Shaping a minibinder against a Marinicella acetyltransferase

A proline in a loop, its ring offering a small nonpolar surface, marks one edge of this site on a GNAT family acetyltransferase from Marinicella. The binder is an 88-residue helical minibinder.

Target sequence: MSFEFKEYDVKSICYPQAWDLREQVLRTPLGLSLTAKDRDSDQNCWHFGLFKNNQIIATVTIEPQDVANDKPQHVKLRQMVVSPDFQNQGLGQKLIKNTEQALHEKSVTSIILAARLPAVKFYQKLGYKPRGSVYHHLRIDHRDMWKNLD

Starting design: MSKREALERIARKVAAVDPDDEEALKRLAEEAVREAKEAGVSGYELARVVYDAMPVHRKASMLYYLWKFWRELYGDEDEEAFAPWFYN

A model of the two together, with the target as the first chain:
Amino acid sequence: MSFEFKEYDVKSICYPQAWDLREQVLRTPLGLSLTAKDRDSDQNCWHFGLFKNNQIIATVTIEPQDVANDKPQHVKLRQMVVSPDFQNQGLGQKLIKNTEQALHEKSVTSIILAARLPAVKFYQKLGYKPRGSVYHHLRIDHRDMWKNLD
Amino acid sequence: MSKREALERIARKVAAVDPDDEEALKRLAEEAVREAKEAGVSGYELARVVYDAMPVHRKASMLYYLWKFWRELYGDEDEEAFAPWFYN
């Protein structure tokens, strides 16, 4: 067992690998791609990953939602993926639990996310609660979910 | 029929379906879920075989139909097997 949890940024050596993983798993199966807007947005986000032998194998991107400039308290969880080669090993749960701890250490108090419908139960088991109705976005059905960290 | 034989048959059917015929995809997804369940194939095994066999631009649609029929026919048992393809 040698997975390491780390924060990274757009200048990190792993960032192109994380970008490719997000695109291949989350976008291309829907006939979509990541775009320049996604790259620009990434500049203003926190990124976390699980690593094996210096290779990123799971990633999640966190968008601060507050206009406040010092310590954003509300964030949006986005673009979470676990490499297909490492699935069925509890790594999705491991990534989220470690990310929540890191966010708590940053004084974040709440997370929202737009869950794709097949993943809603995964987030529910991690304590996220649905809010609002099902809606169609980026060619797949979603439901918003949220969790208080405090 | 063994799990391996069932998965191979499902893979062949998925590879042969017209990926632009939405109703054919739905019918095949329901059939694949039933065949997988009868052969003792897990949702994870089914999802992976279908993911590997579908043309790239239809992978998400097919996985979504598999999840939908699995849930409708068998409840939320093993429906988490489909979640890793749809984390966000």
């Amino acid at each position: 067992m040698s997975f390491e949890f780390k924060e990274y940024d757009v200048k990190s050596i792993c960032y192109p690998q994380a970008w490719d993983l997000r695109e291949q798993v989350l976008r291309t199966p829907l006939g979509l791609s990541l775009t320049a807007k996604d790259r620009d947005s990434d500049q203003n986000c926190w990124h976390f990953g699980l690593f094996k032998n210096n290779q990123i194998i799971a990633t999640v991107t966190i968008e601060p939602q507050d206009v406040a400039n010092d310590k954003p308290q509300h964030v949006k969880l986005r673009q979470m993926v676990v490499s297909p080669d490492f699935q069925n090993q509890g790594l999705g749960q491991k990534l989220i639990k470690n990310t929540e701890q890191a966010l708590h250490e940053k004084s974040v108090t709440s997370i929202i996310l737009a869950a794709r419908l097949p993943a809603v139960k995964f987030y529910q088991k991690l304590g996220y609660k649905p809010r609002g109705s099902v809606y169609h976005h980026l060619r797949i059905d979603h439901r918003d979910m949220w969790k208080n960290l405090d | 029929m063994s799990k391996r034989e069932a998965l191979e048959r499902i893979a062949r059917k998925v590879a042969a379906v017209d990926p632009d015929d939405e109703e054919a995809l739905k019918r095949l997804a329901e059939e694949a879920v039933r065949e997988a369940k009868e052969a003792g194939v897990s949702g994870y095994e089914l999802a992976r075989v279908v993911y590997d066999a579908m043309p790239v631009h239809r992978k998400a649609s097919m996985l979504y139909y598999l999840w939908k029929f699995w849930r409708e026919l068998y409840g939320d048992e093993d429906e988490e097997a489909f979640a890793p393809w749809f984390y966000n």

All structures and outcomes here are computed, not measured. Each step mutates the binder and compares the result with the working design, the best so far.

Step 1. Q: In helix 5, binder Pro84 touches target Gln87, and binder Phe86 lies against target Arg116, Pro118 and Ile140. Is Pro84Asn + Phe86Asp an upgrade? A: No, a large predicted downgrade, with no reliable binding pose. Putting a charge against a largely nonpolar patch may be responsible, but the mutations cannot be separated.

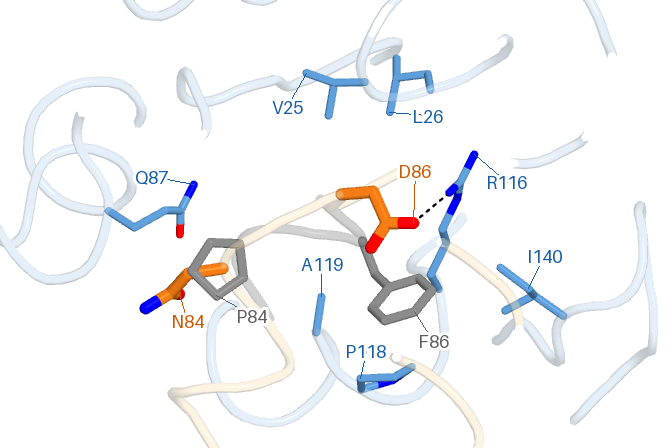
Phe86Asp and Pro84Asn near target Gln87, Arg116, Pro118 and Ile140, with old side chains gray, new ones orange and target residues blue. Here and below, any dashes link polar atoms that lie close in one sampled model; the discussion ignores those that don't recur across predictions.

Step 2. Q: Binder Glu80, in helix 5, forms a salt bridge with target Lys125. Does Glu80Gln help or hurt? A: Neither, in the prediction. Glutamine shifts to target Lys121, which loses its salt bridge to binder Asp76, while binder Trp85 gains a hydrogen bond to target Gln87. These changes may offset each other.

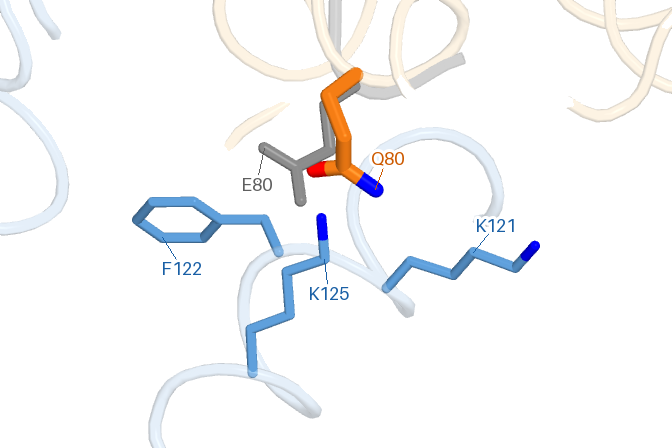
Glu80Gln beside target Lys121 and Lys125.

Step 3. Q: Binder Tyr64, in helix 4, covers target Pro118 and Ile140 and hydrogen-bonds to target Asp141. How does Tyr64Ser compare with the working design? A: It probably underperforms by a wide margin. Serine only grazes target Ile140. It keeps a hydroxyl, but apparently needs the ring's surface and reach.

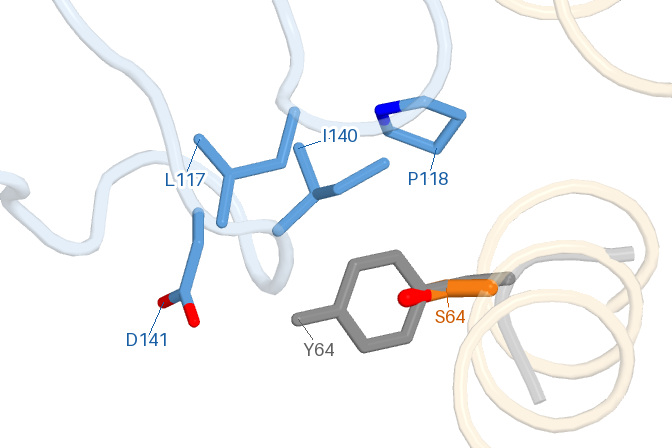
Tyr64Ser facing target Pro118, Ile140 and Asp141.

Step 4. Q: Binder Ala60, in helix 4, touches target Pro29 and Leu30 and shares a backbone hydrogen bond with that proline. Is Ala60Gly an upgrade? A: Yes, a predicted upgrade, and it enters the working design. Glycine gives up the packing but keeps the hydrogen bond. Removing the methyl may let the backbones meet more comfortably.

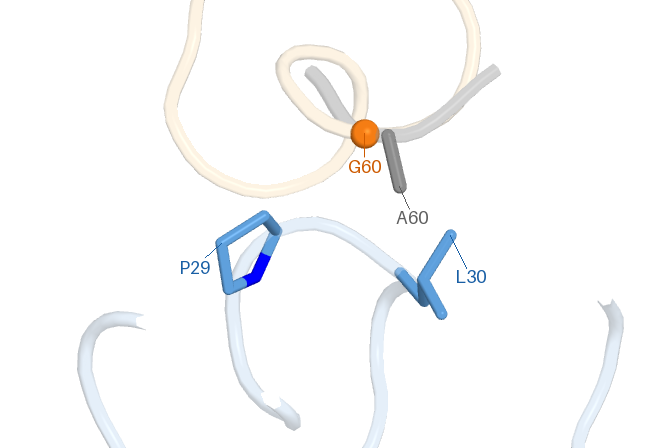
Ala60Gly against target Pro29 and Leu30.

Step 5. Q: Binder loop residue Val56 touches target Thr28, and binder Pro84 touches target Gln87. Does Val56Tyr + Pro84Ser help or hurt? A: It is predicted to hurt. Tyrosine still meets target Thr28, and serine hydrogen-bonds to target Gln87. These contacts explain neither the decline nor which mutation causes it.

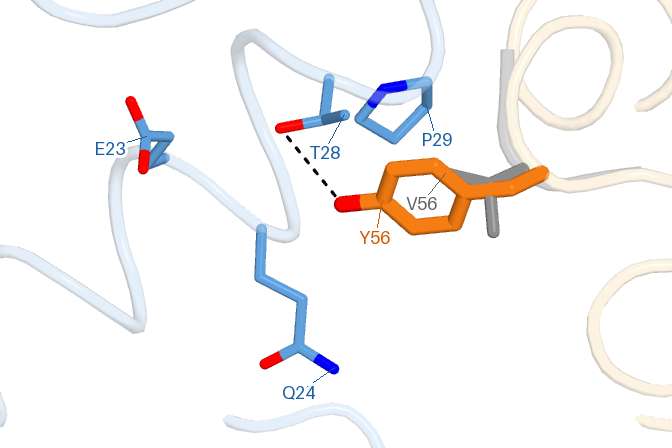
Val56Tyr near target Thr28 and Pro29.

Step 6. Q: Given binder Glu80's salt bridge to target Lys125, how does Glu80Gly fare? A: It probably underperforms the working design. Glycine makes no lasting contact. Since glutamine is tolerated, the likely cost is lost side-chain contact or helix stability, more than lost charge.

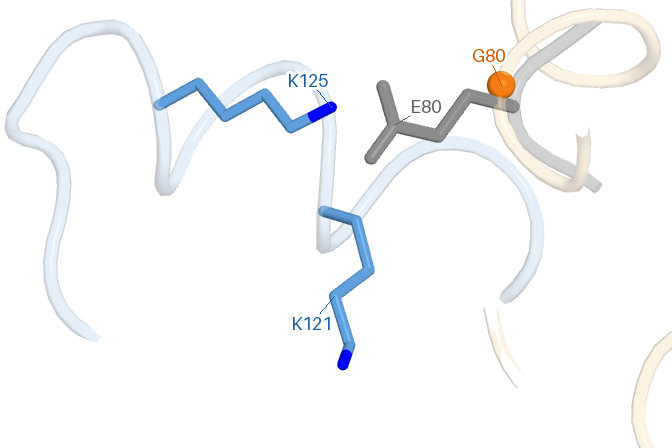
Glu80Gly near target Lys121 and Lys125.

Step 7. Q: Binder Tyr51, in helix 3, rests against target Pro84. Is Tyr51Trp an upgrade? A: Yes, the prediction improves, and the working design keeps it. Tryptophan touches both Pro84 and Pro29 of the target. Aromatic faces suit proline rings, and the larger indole seems able to span the gap.

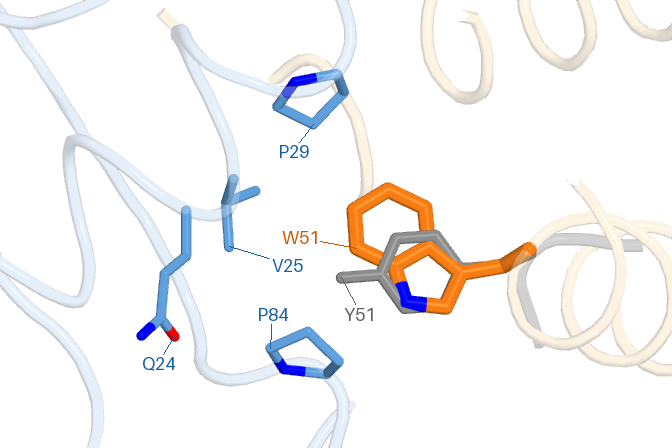
Tyr51Trp near target Pro29 and Pro84.

Step 8. Q: Binder Ser61, in helix 4, brushes target Pro29 and Leu30, while binder Phe82, in helix 5, brushes target Pro118. Does Ser61Thr + Phe82Glu help or hurt? A: It hurts badly in the model. Threonine's contacts match serine's, but glutamate now skims target Asn88, Gly92 and Phe122, among others. Binder Glu79 and Glu80 lose their salt bridges, although the tail gains hydrogen bonds. Phe82 may help position helix 5, but neither mutation is isolated.

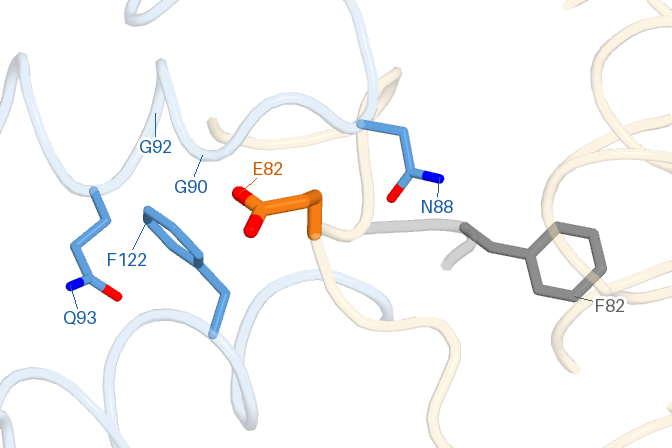
Phe82Glu near target Asn88, Gly92 and Phe122, with the old binder laid onto the new pose.

Step 9. Q: Binder Arg48, in helix 3, forms a salt bridge with target Asp85 and a hydrogen bond to the target's Pro84 backbone. Binder Tyr87, in the tail, nestles among target Met80, Val82, Gly92 and Phe122. How does Arg48Pro + Tyr87Leu compare? A: It probably falls far short of the working design. Proline loses arginine's interactions and may distort the helix, while leucine no longer reaches target Val82 or Gly92. Either could be costly.

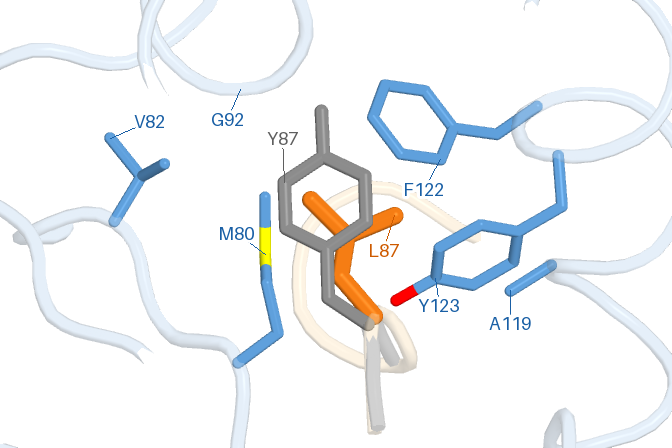
Tyr87Leu among target Met80, Val82, Gly92 and Phe122.

Step 10. Q: In helix 4, binder Lys59 touches target Pro29 and hydrogen-bonds with it backbone to backbone, and binder Trp67 covers target Leu117 and Pro118. Is Lys59Arg + Trp67Tyr an upgrade? A: No, more of a predicted sidegrade. Both replacements keep those contacts, plausibly because they preserve a long basic chain and an aromatic face.

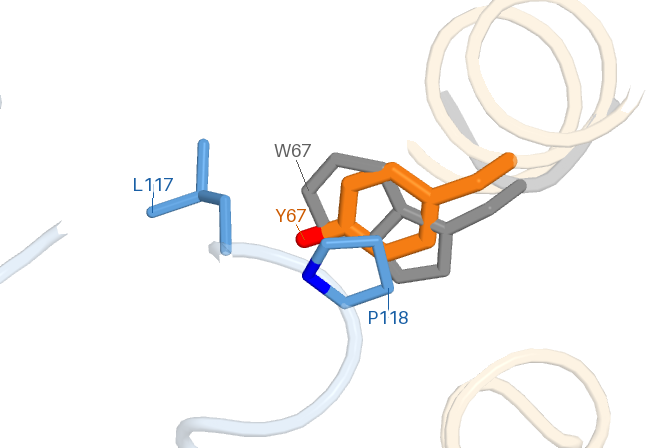
Trp67Tyr against target Leu117 and Pro118.

Step 11. Q: Binder Ser61 only skims target Pro29 and Leu30. Does Ser61Trp help or hurt? A: The model says it hurts. Tryptophan makes the same faint contacts, so its bulk adds no useful packing. The contacts alone do not explain the decline.

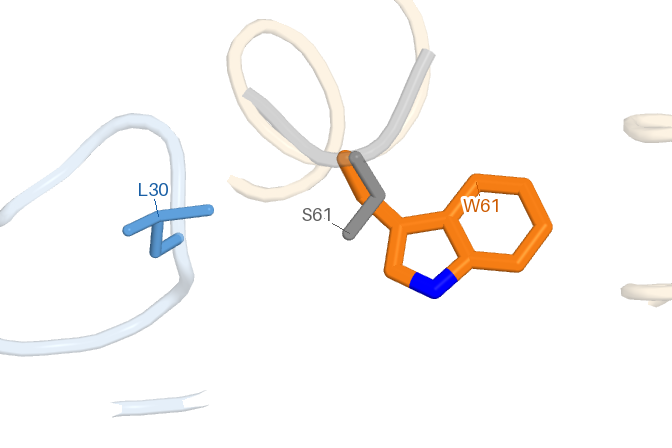
Ser61Trp near target Leu30.

Step 12. Q: Binder Tyr87 sits in the pocket of target Met80, Val82, Gly92 and Phe122. How does Tyr87Leu fare alone? A: It probably trails the working design by a long way. Leucine retains target Met80 and Phe122, and its backbone hydrogen-bonds to target Tyr123, but it seems too short to fill the pocket. This mutation could account for step 9 by itself.

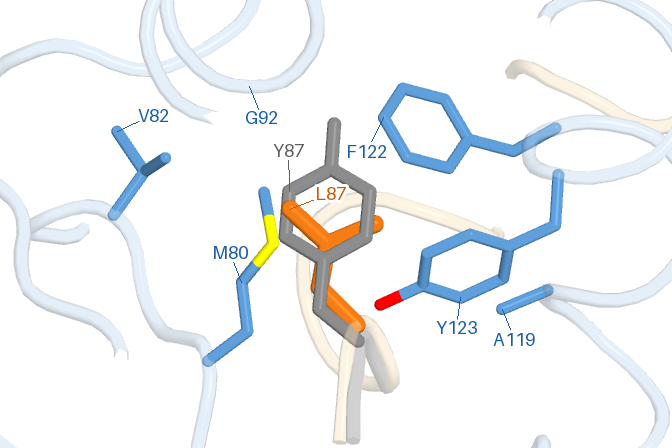
Tyr87Leu beside target Met80, Val82, Phe122 and Tyr123.

Step 13. Q: Binder Arg48 engages target Pro84 and Asp85, and binder Gly60 hydrogen-bonds to the target's Pro29 backbone. Is Arg48Lys + Gly60Ala an upgrade? A: No, a steep predicted downgrade. Lysine holds no stable contact despite its charge, perhaps lacking arginine's reach and hydrogen-bonding geometry. Alanine again touches target Pro29 and Leu30, but reverses the mutation favored in step 4, so both may contribute.

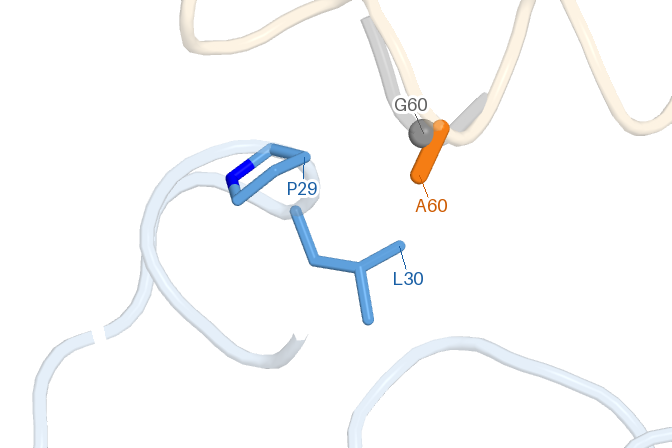
Gly60Ala beside target Pro29 and Leu30.

Step 14. Q: Binder loop residue Met54 has no consistent target contact, while binder Pro84 touches target Gln87 and bonds to it through the backbone. Does Met54Ala + Pro84Gly help or hurt? A: It is predicted to help, and both mutations join the working design. Alanine stays clear of the target, and glycine keeps the hydrogen bond. Binder Tyr87 and Asn88 gain hydrogen bonds to the backbone of target Arg116 and Met80, respectively. Binder His57 meets target Gly31 as binder Val56 loosens from target Thr28. The loop and tail may settle better, though neither mutation can take sole credit.

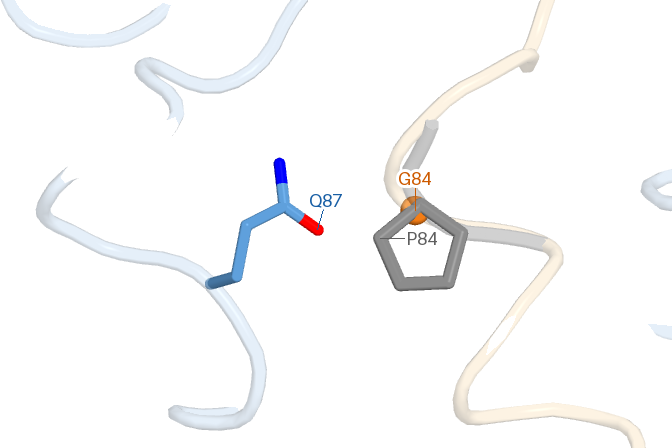
Pro84Gly beside target Gln87.

Step 15. Q: Binder Ala83, in helix 5, lies against target Ala119. How does Ala83Leu compare? A: It probably underperforms the working design severely. Leucine adds contact with target Phe122, but the tail's newly gained hydrogen bonds disappear. The extra bulk likely wedges this segment out of place.

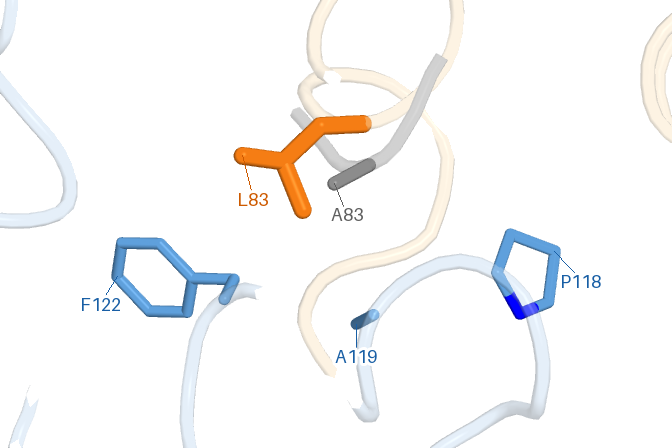
Ala83Leu near target Ala119 and Phe122.

Step 16. Q: In helix 5, binder Glu79 forms a salt bridge with target Lys121, and binder Phe86 spans target Arg116, Pro118 and Ile140. Is Glu79Leu + Phe86Ile an upgrade? A: No, a major downgrade as modelled. Leucine finds no steady partner, isoleucine retains only target Pro118, and binder Arg48 loses its salt bridge. Together with step 1, this suggests that position 86 needs a broad ring, though it never changes alone.

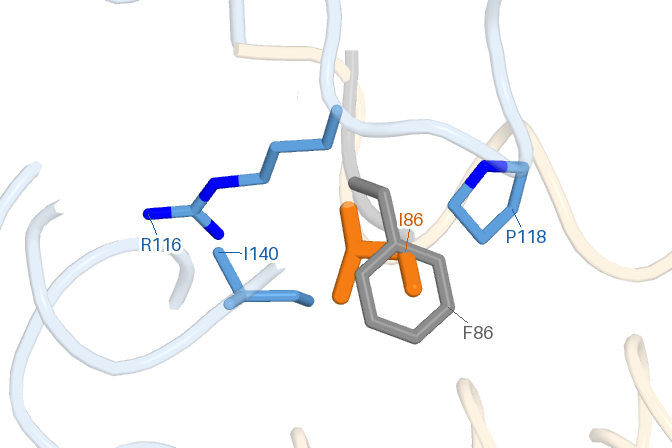
Phe86Ile facing target Arg116, Pro118 and Ile140.

Step 17. Q: Binder Val56 now only brushes target Thr28 and Pro29. Does Val56Asn help or hurt? A: Neither, by prediction. Asparagine brushes the same residues, though binder His57 loses contact with target Gly31. This position seems peripheral enough to accept a small polar group.

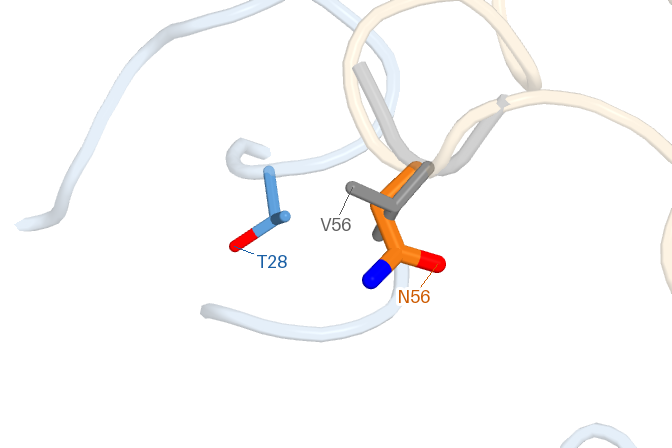
Val56Asn near target Thr28.

Step 18. Q: Binder Gly60 shares a backbone hydrogen bond with target Pro29. How does Gly60Pro fare? A: It probably ranks far below the working design. Proline touches target Pro29 but has no backbone NH to donate, and the hydrogen bond vanishes. Binder Trp51, His57 and Lys59 also lose contacts, suggesting that the ring disturbs the surrounding fit.

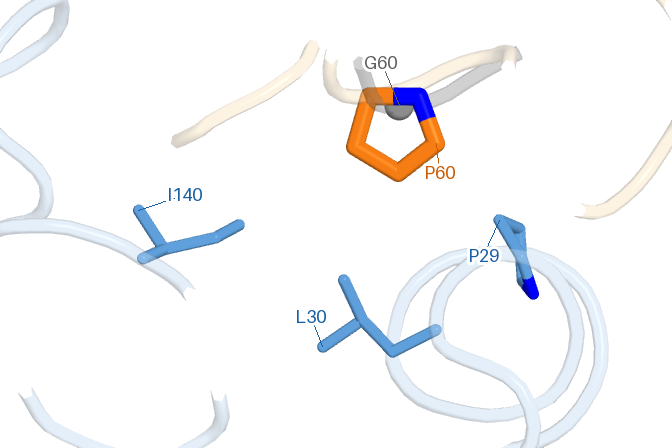
Gly60Pro against target Pro29 and Leu30.

Step 19. Q: Binder Tyr44, in helix 3, rests against target Gln87 and Asn88. Is Tyr44Thr an upgrade? A: No, the prediction makes it a sidegrade. Threonine keeps only target Asn88, and binder Arg48 loses its salt bridge, while the tail trades backbone hydrogen bonds. The ring appears dispensable at this polar edge.

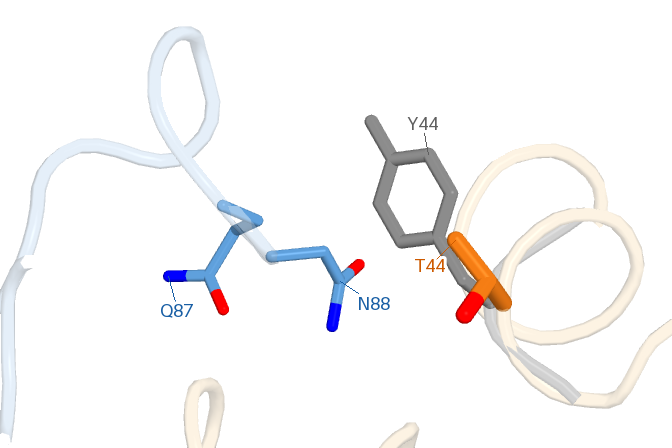
Tyr44Thr beside target Gln87 and Asn88.

The best design comes from step 14 and carries Tyr51Trp + Met54Ala + Ala60Gly + Pro84Gly. It ranks far above the start, with a confidently predicted interface.

Final design: MSKREALERIARKVAAVDPDDEEALKRLAEEAVREAKEAGVSGYELARVVWDAAPVHRKGSMLYYLWKFWRELYGDEDEEAFAGWFYN

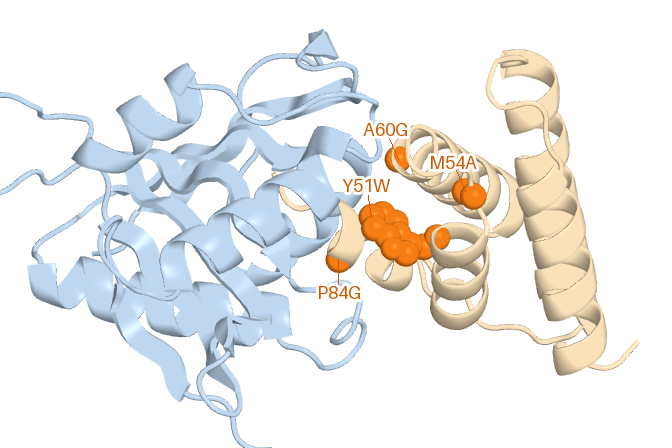
The final complex, with the target pale blue, the binder pale orange and side chains that differ from the start as orange spheres.

What does this target want from a binder? The predictions favor aromatic rings on its nonpolar patches: binder Tyr87 in the pocket by target Met80 and Phe122, Tyr64 over target Pro118 and Ile140, and Trp51 across target Pro29 and Pro84. Binder Phe86 probably belongs with them, while position 67 appears to accept tryptophan or tyrosine.

Close approaches favor small binder residues: glycine at 60 for the backbone bond to target Pro29, and alanine at 83 against target Ala119. Ala54 and Gly84 are favored as a pair. Binder Arg48 looks worth keeping near target Asp85, although its evidence comes from paired mutations and its salt bridge can lapse without a net penalty. Position 80 takes glutamate or glutamine near the target's lysines, and positions 44 and 56 tolerate small polar residues.

The predictions argue against shrinking the binder's rings at 64 and 87, adding bulk at 61 or 83, and placing proline at 60 or glycine at 80.